Side-chain swaps in a minibinder against a bacterial haloacid dehalogenase

The target was a bacterial haloacid dehalogenase.

Target sequence: MQVVIFDFYGVIYNPLTSQPTAGLREFVELLNAQAVHCGVASSTQSSTIETFLQEHGLDSYFPVVIGSDKVTRIKPDPECYRAVAKAYTVQPADCIVIDDSLDAVAEAKQAGFETVFFGNDLDSFEKIATLLKL

Starting binder: NDDDEDDSPNGREIRRLRRILRILAKQFKAVMEGLDRIETILKKQLRGSSDDEEREEIRALIRITRKLKLFFHALFAPIFRLILRRIKELKEAL

Modelled complex:
Amino acid sequence: MQVVIFDFYGVIYNPLTSQPTAGLREFVELLNAQAVHCGVASSTQSSTIETFLQEHGLDSYFPVVIGSDKVTRIKPDPECYRAVAKAYTVQPADCIVIDDSLDAVAEAKQAGFETVFFGNDLDSFEKIATLLKL
Amino acid sequence: NDDDEDDSPNGREIRRLRRILRILAKQFKAVMEGLDRIETILKKQLRGSSDDEEREEIRALIRITRKLKLFFHALFAPIFRLILRRIKELKEAL
């Protein structure tokens, strides 16, 4: 595992509170301690994502942000995930996609990414960290 | 989450309200991402336009799209707060 690729709305951004999802900062800190890179792949504009990350002091953890403005095809097309992988010079198989949309997760898996569906039994970053043995 | 195993009337209502929150959060995500998609398309059209009048029309549509994003944010936020407050009240009554 070399790269973790995060969705924005529903993963980084909690719609219920308009704040970062609880546990996100701790999770990305664990990833950085393991030399695992983080990126964002979203159908949201990059400027929206970057502004939110800056406002919450999270921007240094996400140097690669691929929003809707950086791709020709939005989700569930896997182009945005591939763009993050390309930016880090890794293959899809070296990445884990965390996304709360079932069709996006399915298409990412078809494109060769490892995937985590954010929801149901894996609805917190603490649970995902346990799954990934972090 | 933490009340998913409670089978009392309050526990059942908490689970129902959490399902509603999940549905509404998905609808919010779809609306916001859809408006961002429209804005992305408009920004691409703007970059490809050399006609001043066409460019100004595209800029006006971008401004409307941004206003719609603000509107839906303001619409959903109090609904989330009301449901979260009700869940808190039911948990405290357990």

All structures and outcomes below were computed, and none was confirmed by experiment.

(1) K26N replaced a lysine in the binder's first helix that formed a salt bridge with target D100 and hydrogen-bonded to its backbone. Placed in the starting design, the baseline, the swap appeared strongly unfavorable to predicted binding. No reliable complex emerged, probably because the shorter, neutral asparagine could not supply the charge pair.

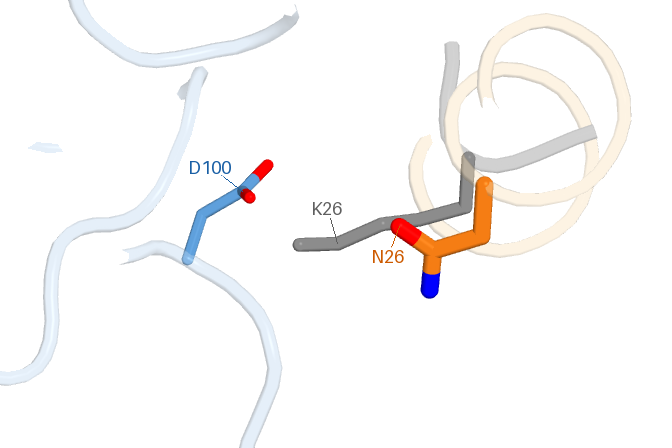
K26N beside target D100, with the old side chain gray, the new one orange and target residues blue. Only one of the repeated predictions is pictured each time, with dashes for its possible hydrogen bonds; a bond that most other predictions lack is treated as absent in the text.

(2) K43R, farther along that helix, exchanged a lysine hydrogen-bonded to target Q45. Per the model, it probably left recognition intact, and the baseline stood. Arginine only grazed Q45, whose side-chain hydrogen bond with binder D36 gave way to one with binder T40. The lysine's bond therefore seemed dispensable.

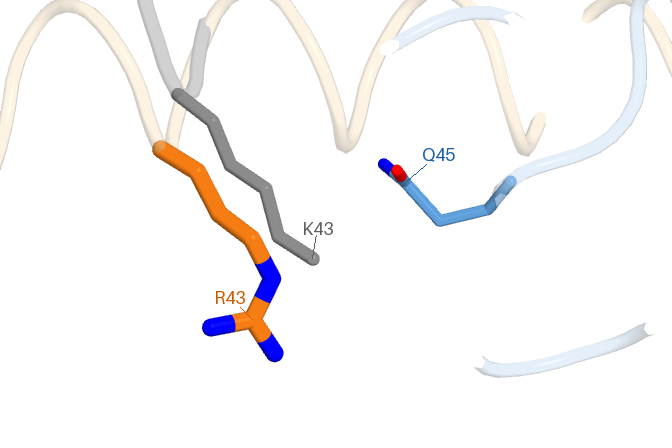
K43R beside target Q45.

(3) A25S, D36N and R37I all fell in the first helix. A25 had rested against target P15, D36 had touched target T44 and hydrogen-bonded to Q45, and R37 had lain against target I74. The set was predicted to be highly detrimental and was dropped. With no dependable docking, blame could not be apportioned, though a hydroxyl may have suited the nonpolar proline poorly.

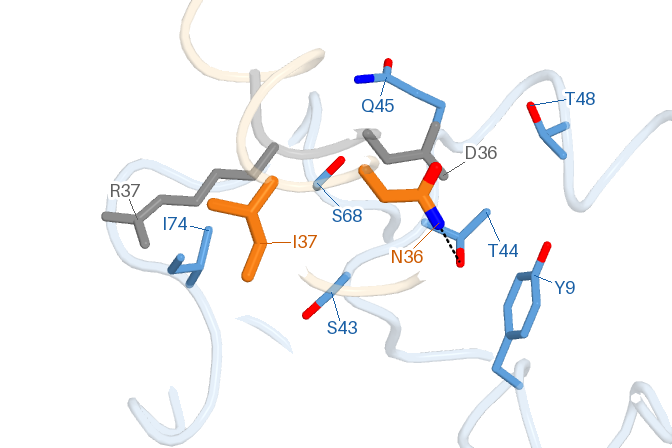
D36N and R37I near target T44, Q45 and I74.

(4) A25W and D36Y revisited the binder's contacts with target P15, T44 and Q45, while E39N shortened a glutamate hydrogen-bonded to Q45. Following these swaps, the binder was expected to bind far more weakly, and they were discarded. The model found no convincing arrangement, perhaps because aromatic rings crowded sites previously filled by small residues.

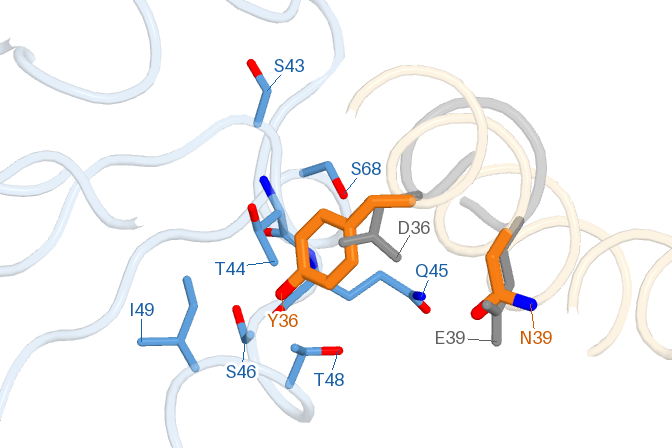
D36Y and E39N near target T44 and Q45, with the variant laid onto the earlier design's pose.

(5) The next step combined K29S, M32I and R37L. Binder K29 had formed salt bridges with target D7 and D100 and hydrogen-bonded to the backbone of target Y9; M32 had leaned on Y9, and R37 on target I74. Predicted binding went down, so the baseline stayed. I32 and L37 kept their partners, but S29 merely brushed target Y9 and P15, and binder F28, E33 and L84 also lost contacts. The missing salt bridges were the likeliest cause, although K29S was not isolated.

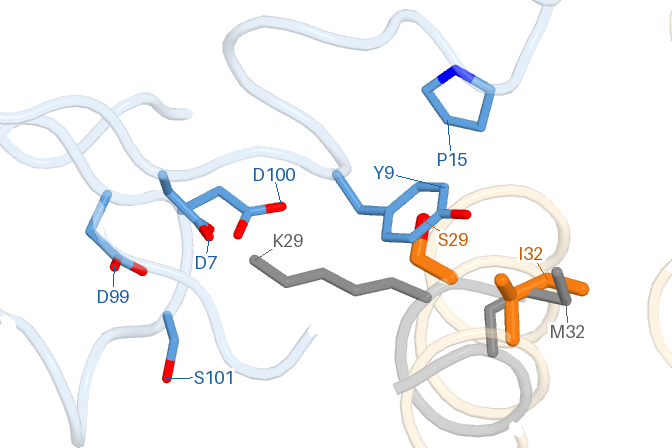
K29S and M32I near target D7, Y9 and D100.

(6) K26Y, F28Y, M32W and H73W came together. Binder K26 had paired with target D100, F28 had nestled among target Y9, Y13 and P15, and M32 had touched Y9. H73, in the second helix, had hydrogen-bonded to target Y13 and S18. The variant showed much poorer predicted binding and was set aside. It had no credible bound structure; losing K26 may have sufficed, as in step 1, and the added bulk may have contributed.

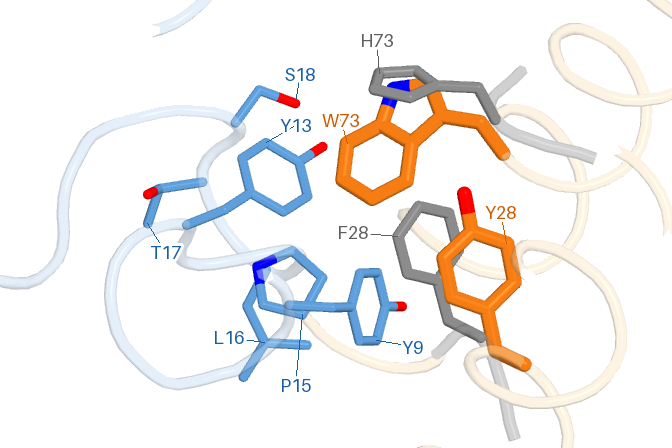
F28Y and H73W near target Y9, Y13, P15 and S18.

(7) L21F, M32R, E33Y and H73T altered the binder's contacts with target L16, Y9, Y9/S43 and Y13/S18, respectively. E33 had also sat near the like-charged target D7. The combination seemed very unfavorable to modelled binding and was not kept. The binder could not be placed with confidence, so any relief of repulsion was presumably outweighed by disturbed packing or hydrogen bonding.

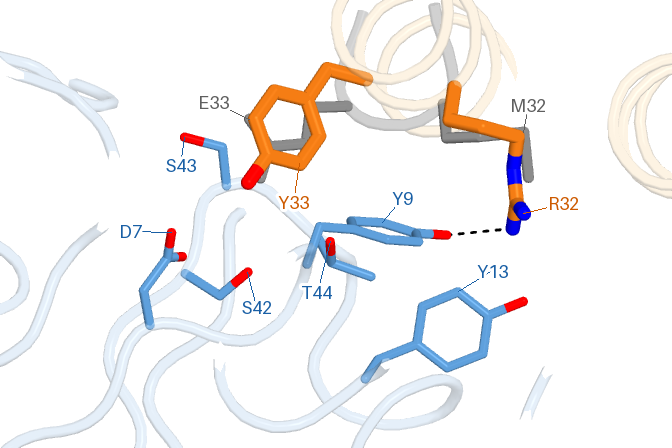
E33Y and M32R near target D7, Y9 and S43.

(8) D36S alone replaced the binder aspartate that touched target T44 and hydrogen-bonded to both the backbone and side chain of Q45. According to the model, it probably enhanced recognition, and it entered the baseline. Serine retained only the T44 contact, while binder T40 gained a hydrogen bond to Q45 and E39 lost one. The contacts did not explain the gain, but a small neutral residue may have been easier to fit against this loop than a carboxylate, which is costly to strip of water.

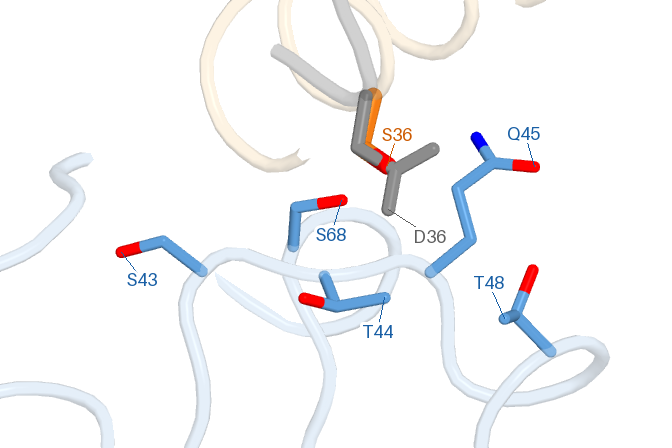
D36S beside target T44 and Q45.

(9) L21H, K26R, E33R and K43L changed binder residues that had met target L16, D100, Y9/S43 and Q45, respectively. Applied to the new baseline, they were predicted to be severely detrimental and were rejected. No trustworthy complex remained. Although E33R offered an opposite charge to target D7, it may have crowded or repelled binder K29, and the other swaps could equally have been responsible.

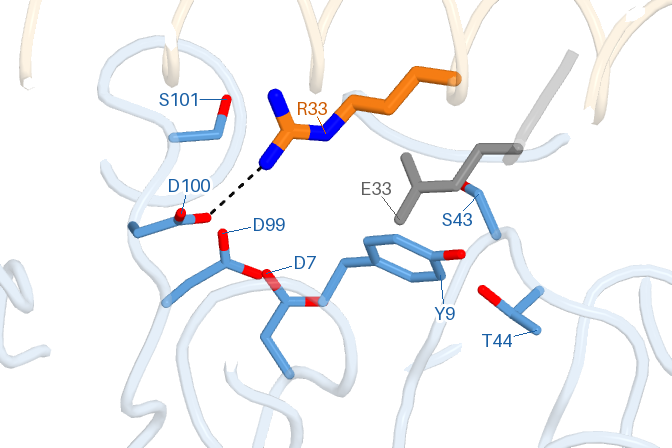
E33R near target D7, Y9 and D100.

(10) K26R and K43N replaced the binder lysines bonded to target D100 and Q45, and F80Y modified a second-helix ring lying against target P15 and L16. Afterwards the binder was computed to bind much more weakly, leaving the baseline unchanged. Y80 kept its partners and N43 skimmed Q45, but R26 made no lasting contact. Binder K29 also lost a hydrogen bond to target S101, and E33 left target Y9. Position 26 apparently needed lysine's geometry as well as its charge, though the swaps were not separated.

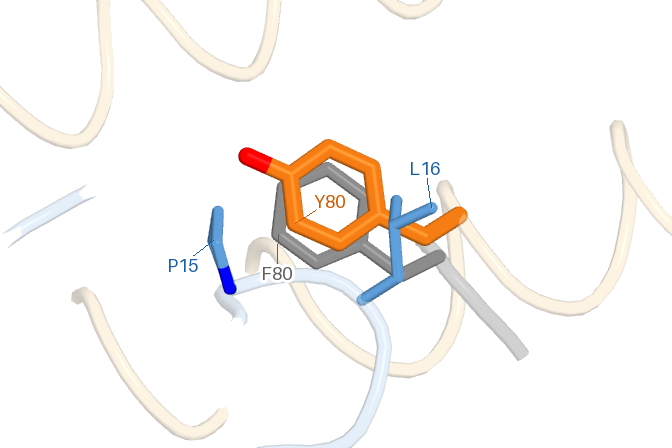
F80Y beside target P15 and L16.

(11) R37Y, T40V and K44R lay along the first helix. R37 had touched target I74, T40 had hydrogen-bonded to target Q45 and S68, and K44 had scarcely reached target V71 and T72. With these applied, predicted binding went up, and all were carried forward. Y37 lay against I74, V40 fitted against target Q45, S68 and D69, and R44 hydrogen-bonded to the V71 backbone. Binder S36 and E39 also gained hydrogen bonds to Q45. Better nonpolar packing and arginine's reach plausibly helped, but no swap could be credited alone.

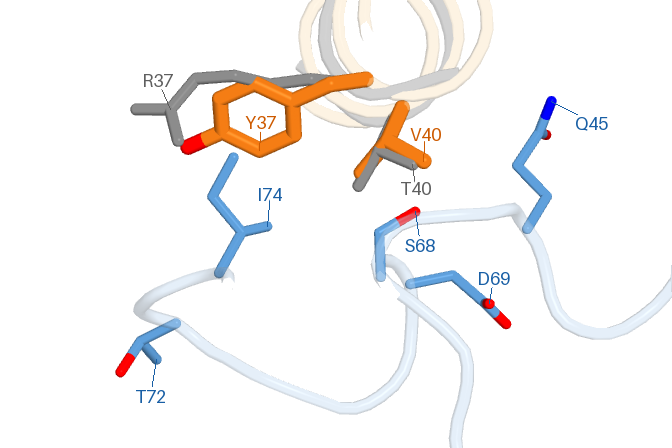
T40V and R37Y near target Q45, S68, D69 and I74.

(12) A25L, S36Q, H73I and L84M followed. Binder A25 had touched target P15, S36 had met target T44 and hydrogen-bonded to Q45, H73 had bonded to target Y13 and S18, and L84 had brushed target L16. This variant showed far poorer modelled binding and was abandoned. It gave no reliable docking, possibly because positions 25 and 36 lacked room and isoleucine could not reproduce histidine's hydrogen bonds.

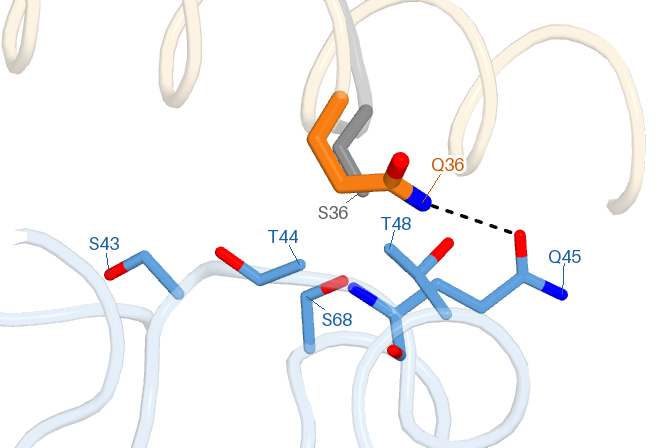
S36Q beside target T44 and Q45.

(13) K43Q replaced the binder lysine bonded to target Q45, alongside Q27L, R63A and L82T at positions without stable target contact. The set seemed inconsequential for predicted binding and was not adopted. Q43 only skimmed Q45, and binder E39 lost its hydrogen bond to that residue while binder K69 gained one, which perhaps compensated.

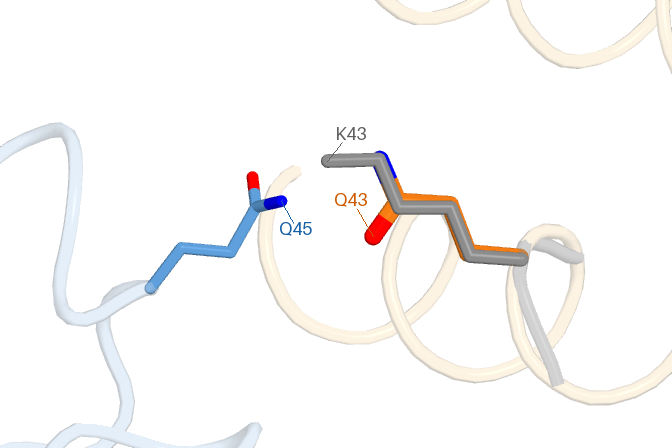
K43Q beside target Q45.

(14) R63A, F72Y and R85K altered second-helix residues that had no persistent contact with the target. The model indicated that recognition probably remained intact, and the baseline was retained. The replacements likewise stayed out of the interface, which presumably accounted for the indifference.

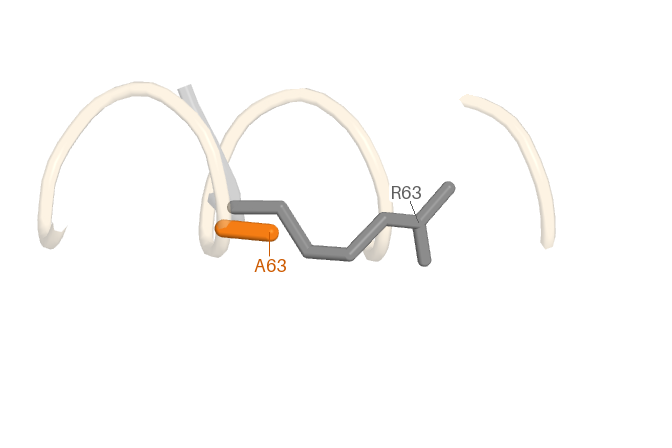
R63A, with no target residue close enough to be drawn.

(15) K43Q and L82T returned with E5V and L94M, in the binder's terminal loops. Of the old residues, only K43 had engaged the target, at Q45. The combination was predicted to be beneficial and became the baseline. Binder K69 again bonded to Q45 as E39 lost its bond, Q43 grazed Q45, and binder R44 added a hydrogen bond to the backbone of target S68. That addition may have helped, but the other new residues made no steady contact, and why the outcome differed from step 13 remained unclear.

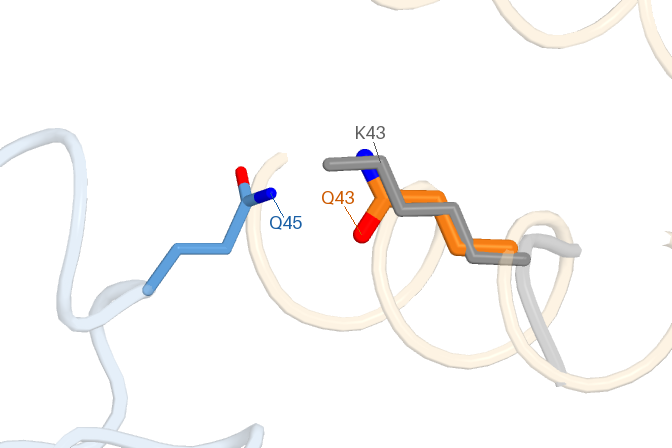
K43Q shown with target Q45.

(16) F80Y was tried alone, at the binder ring resting on target P15 and L16. Following it, the binder was expected to bind more weakly, and phenylalanine stayed. Tyrosine kept both contacts, but binder L84 left L16 and R44 lost its bond to target S68. The hydroxyl may have fitted this nonpolar patch poorly and shifted the binder.

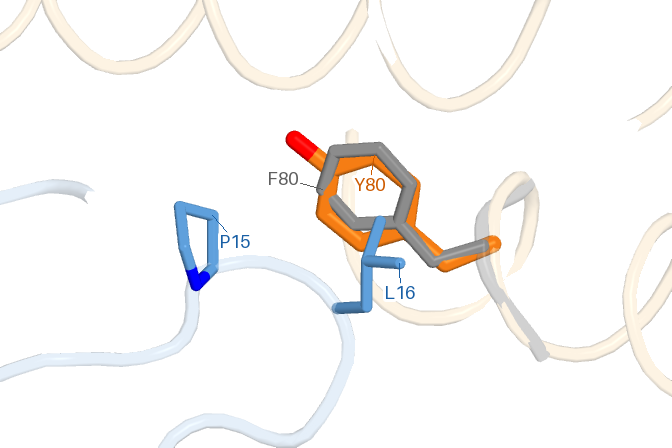
F80Y shown with target P15 and L16.

(17) F28Y and M32L changed binder residues touching target Y9, with F28 also on P15, and R44E reversed the charge of the residue bonded to the backbone of target S68 and V71. Predicted binding fell sharply, and the swaps were declined. No confident complex was obtained. Glutamate could not donate arginine's hydrogen bonds and may have been repelled by target D69, though altered packing at Y9 could also have mattered.

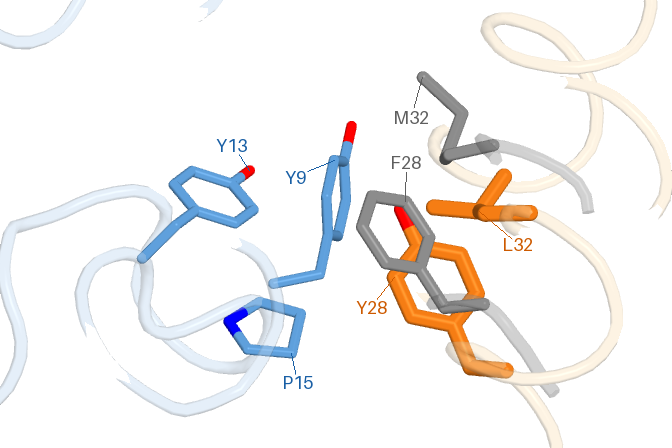
F28Y and M32L near target Y9, Y13 and P15.

The best design was that of step 15, carrying E5V, D36S, R37Y, T40V, K43Q, K44R, L82T and L94M. Its predicted binding was far better than the start's, and its confidently modelled interface also included a salt bridge from binder D3 to target K127.

Final binder: NDDDVDDSPNGREIRRLRRILRILAKQFKAVMEGLSYIEVILQRQLRGSSDDEEREEIRALIRITRKLKLFFHALFAPIFRTILRRIKELKEAM

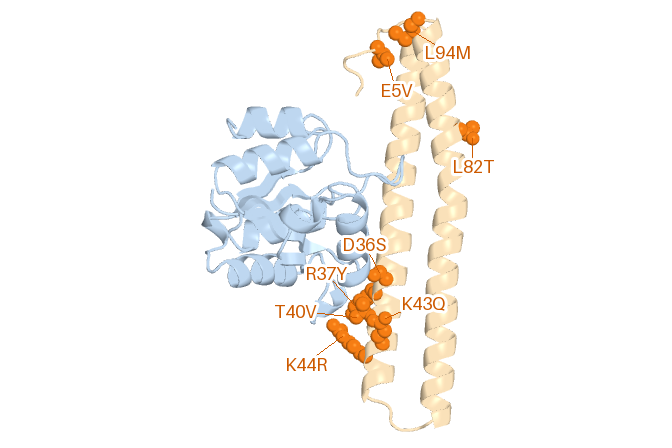
The final complex, with the target pale blue, the binder pale orange and side chains differing from the start as orange spheres.

Overall, the predictions favored lysines at binder positions 26 and 29, facing the target's acidic D100 and D7. They favored nonpolar binder residues (L21, A25, F28, M32, F80 and L84) against target Y9, P15 and L16, with binder H73 hydrogen-bonding to target Y13 and S18. Beside target T44 and Q45, a small neutral serine was preferred at binder position 36. Binder Y37, V40 and R44 were favored as a group, supplying packing and backbone hydrogen bonds along target S68 to I74, whereas binder position 43 tolerated change. The clearest swaps to avoid were K26N and F80Y, each unfavorable alone. Removing K29, enlarging positions 25 or 36, replacing H73 and making position 44 acidic were also disfavored, but only in combinations, so those cautions were less certain.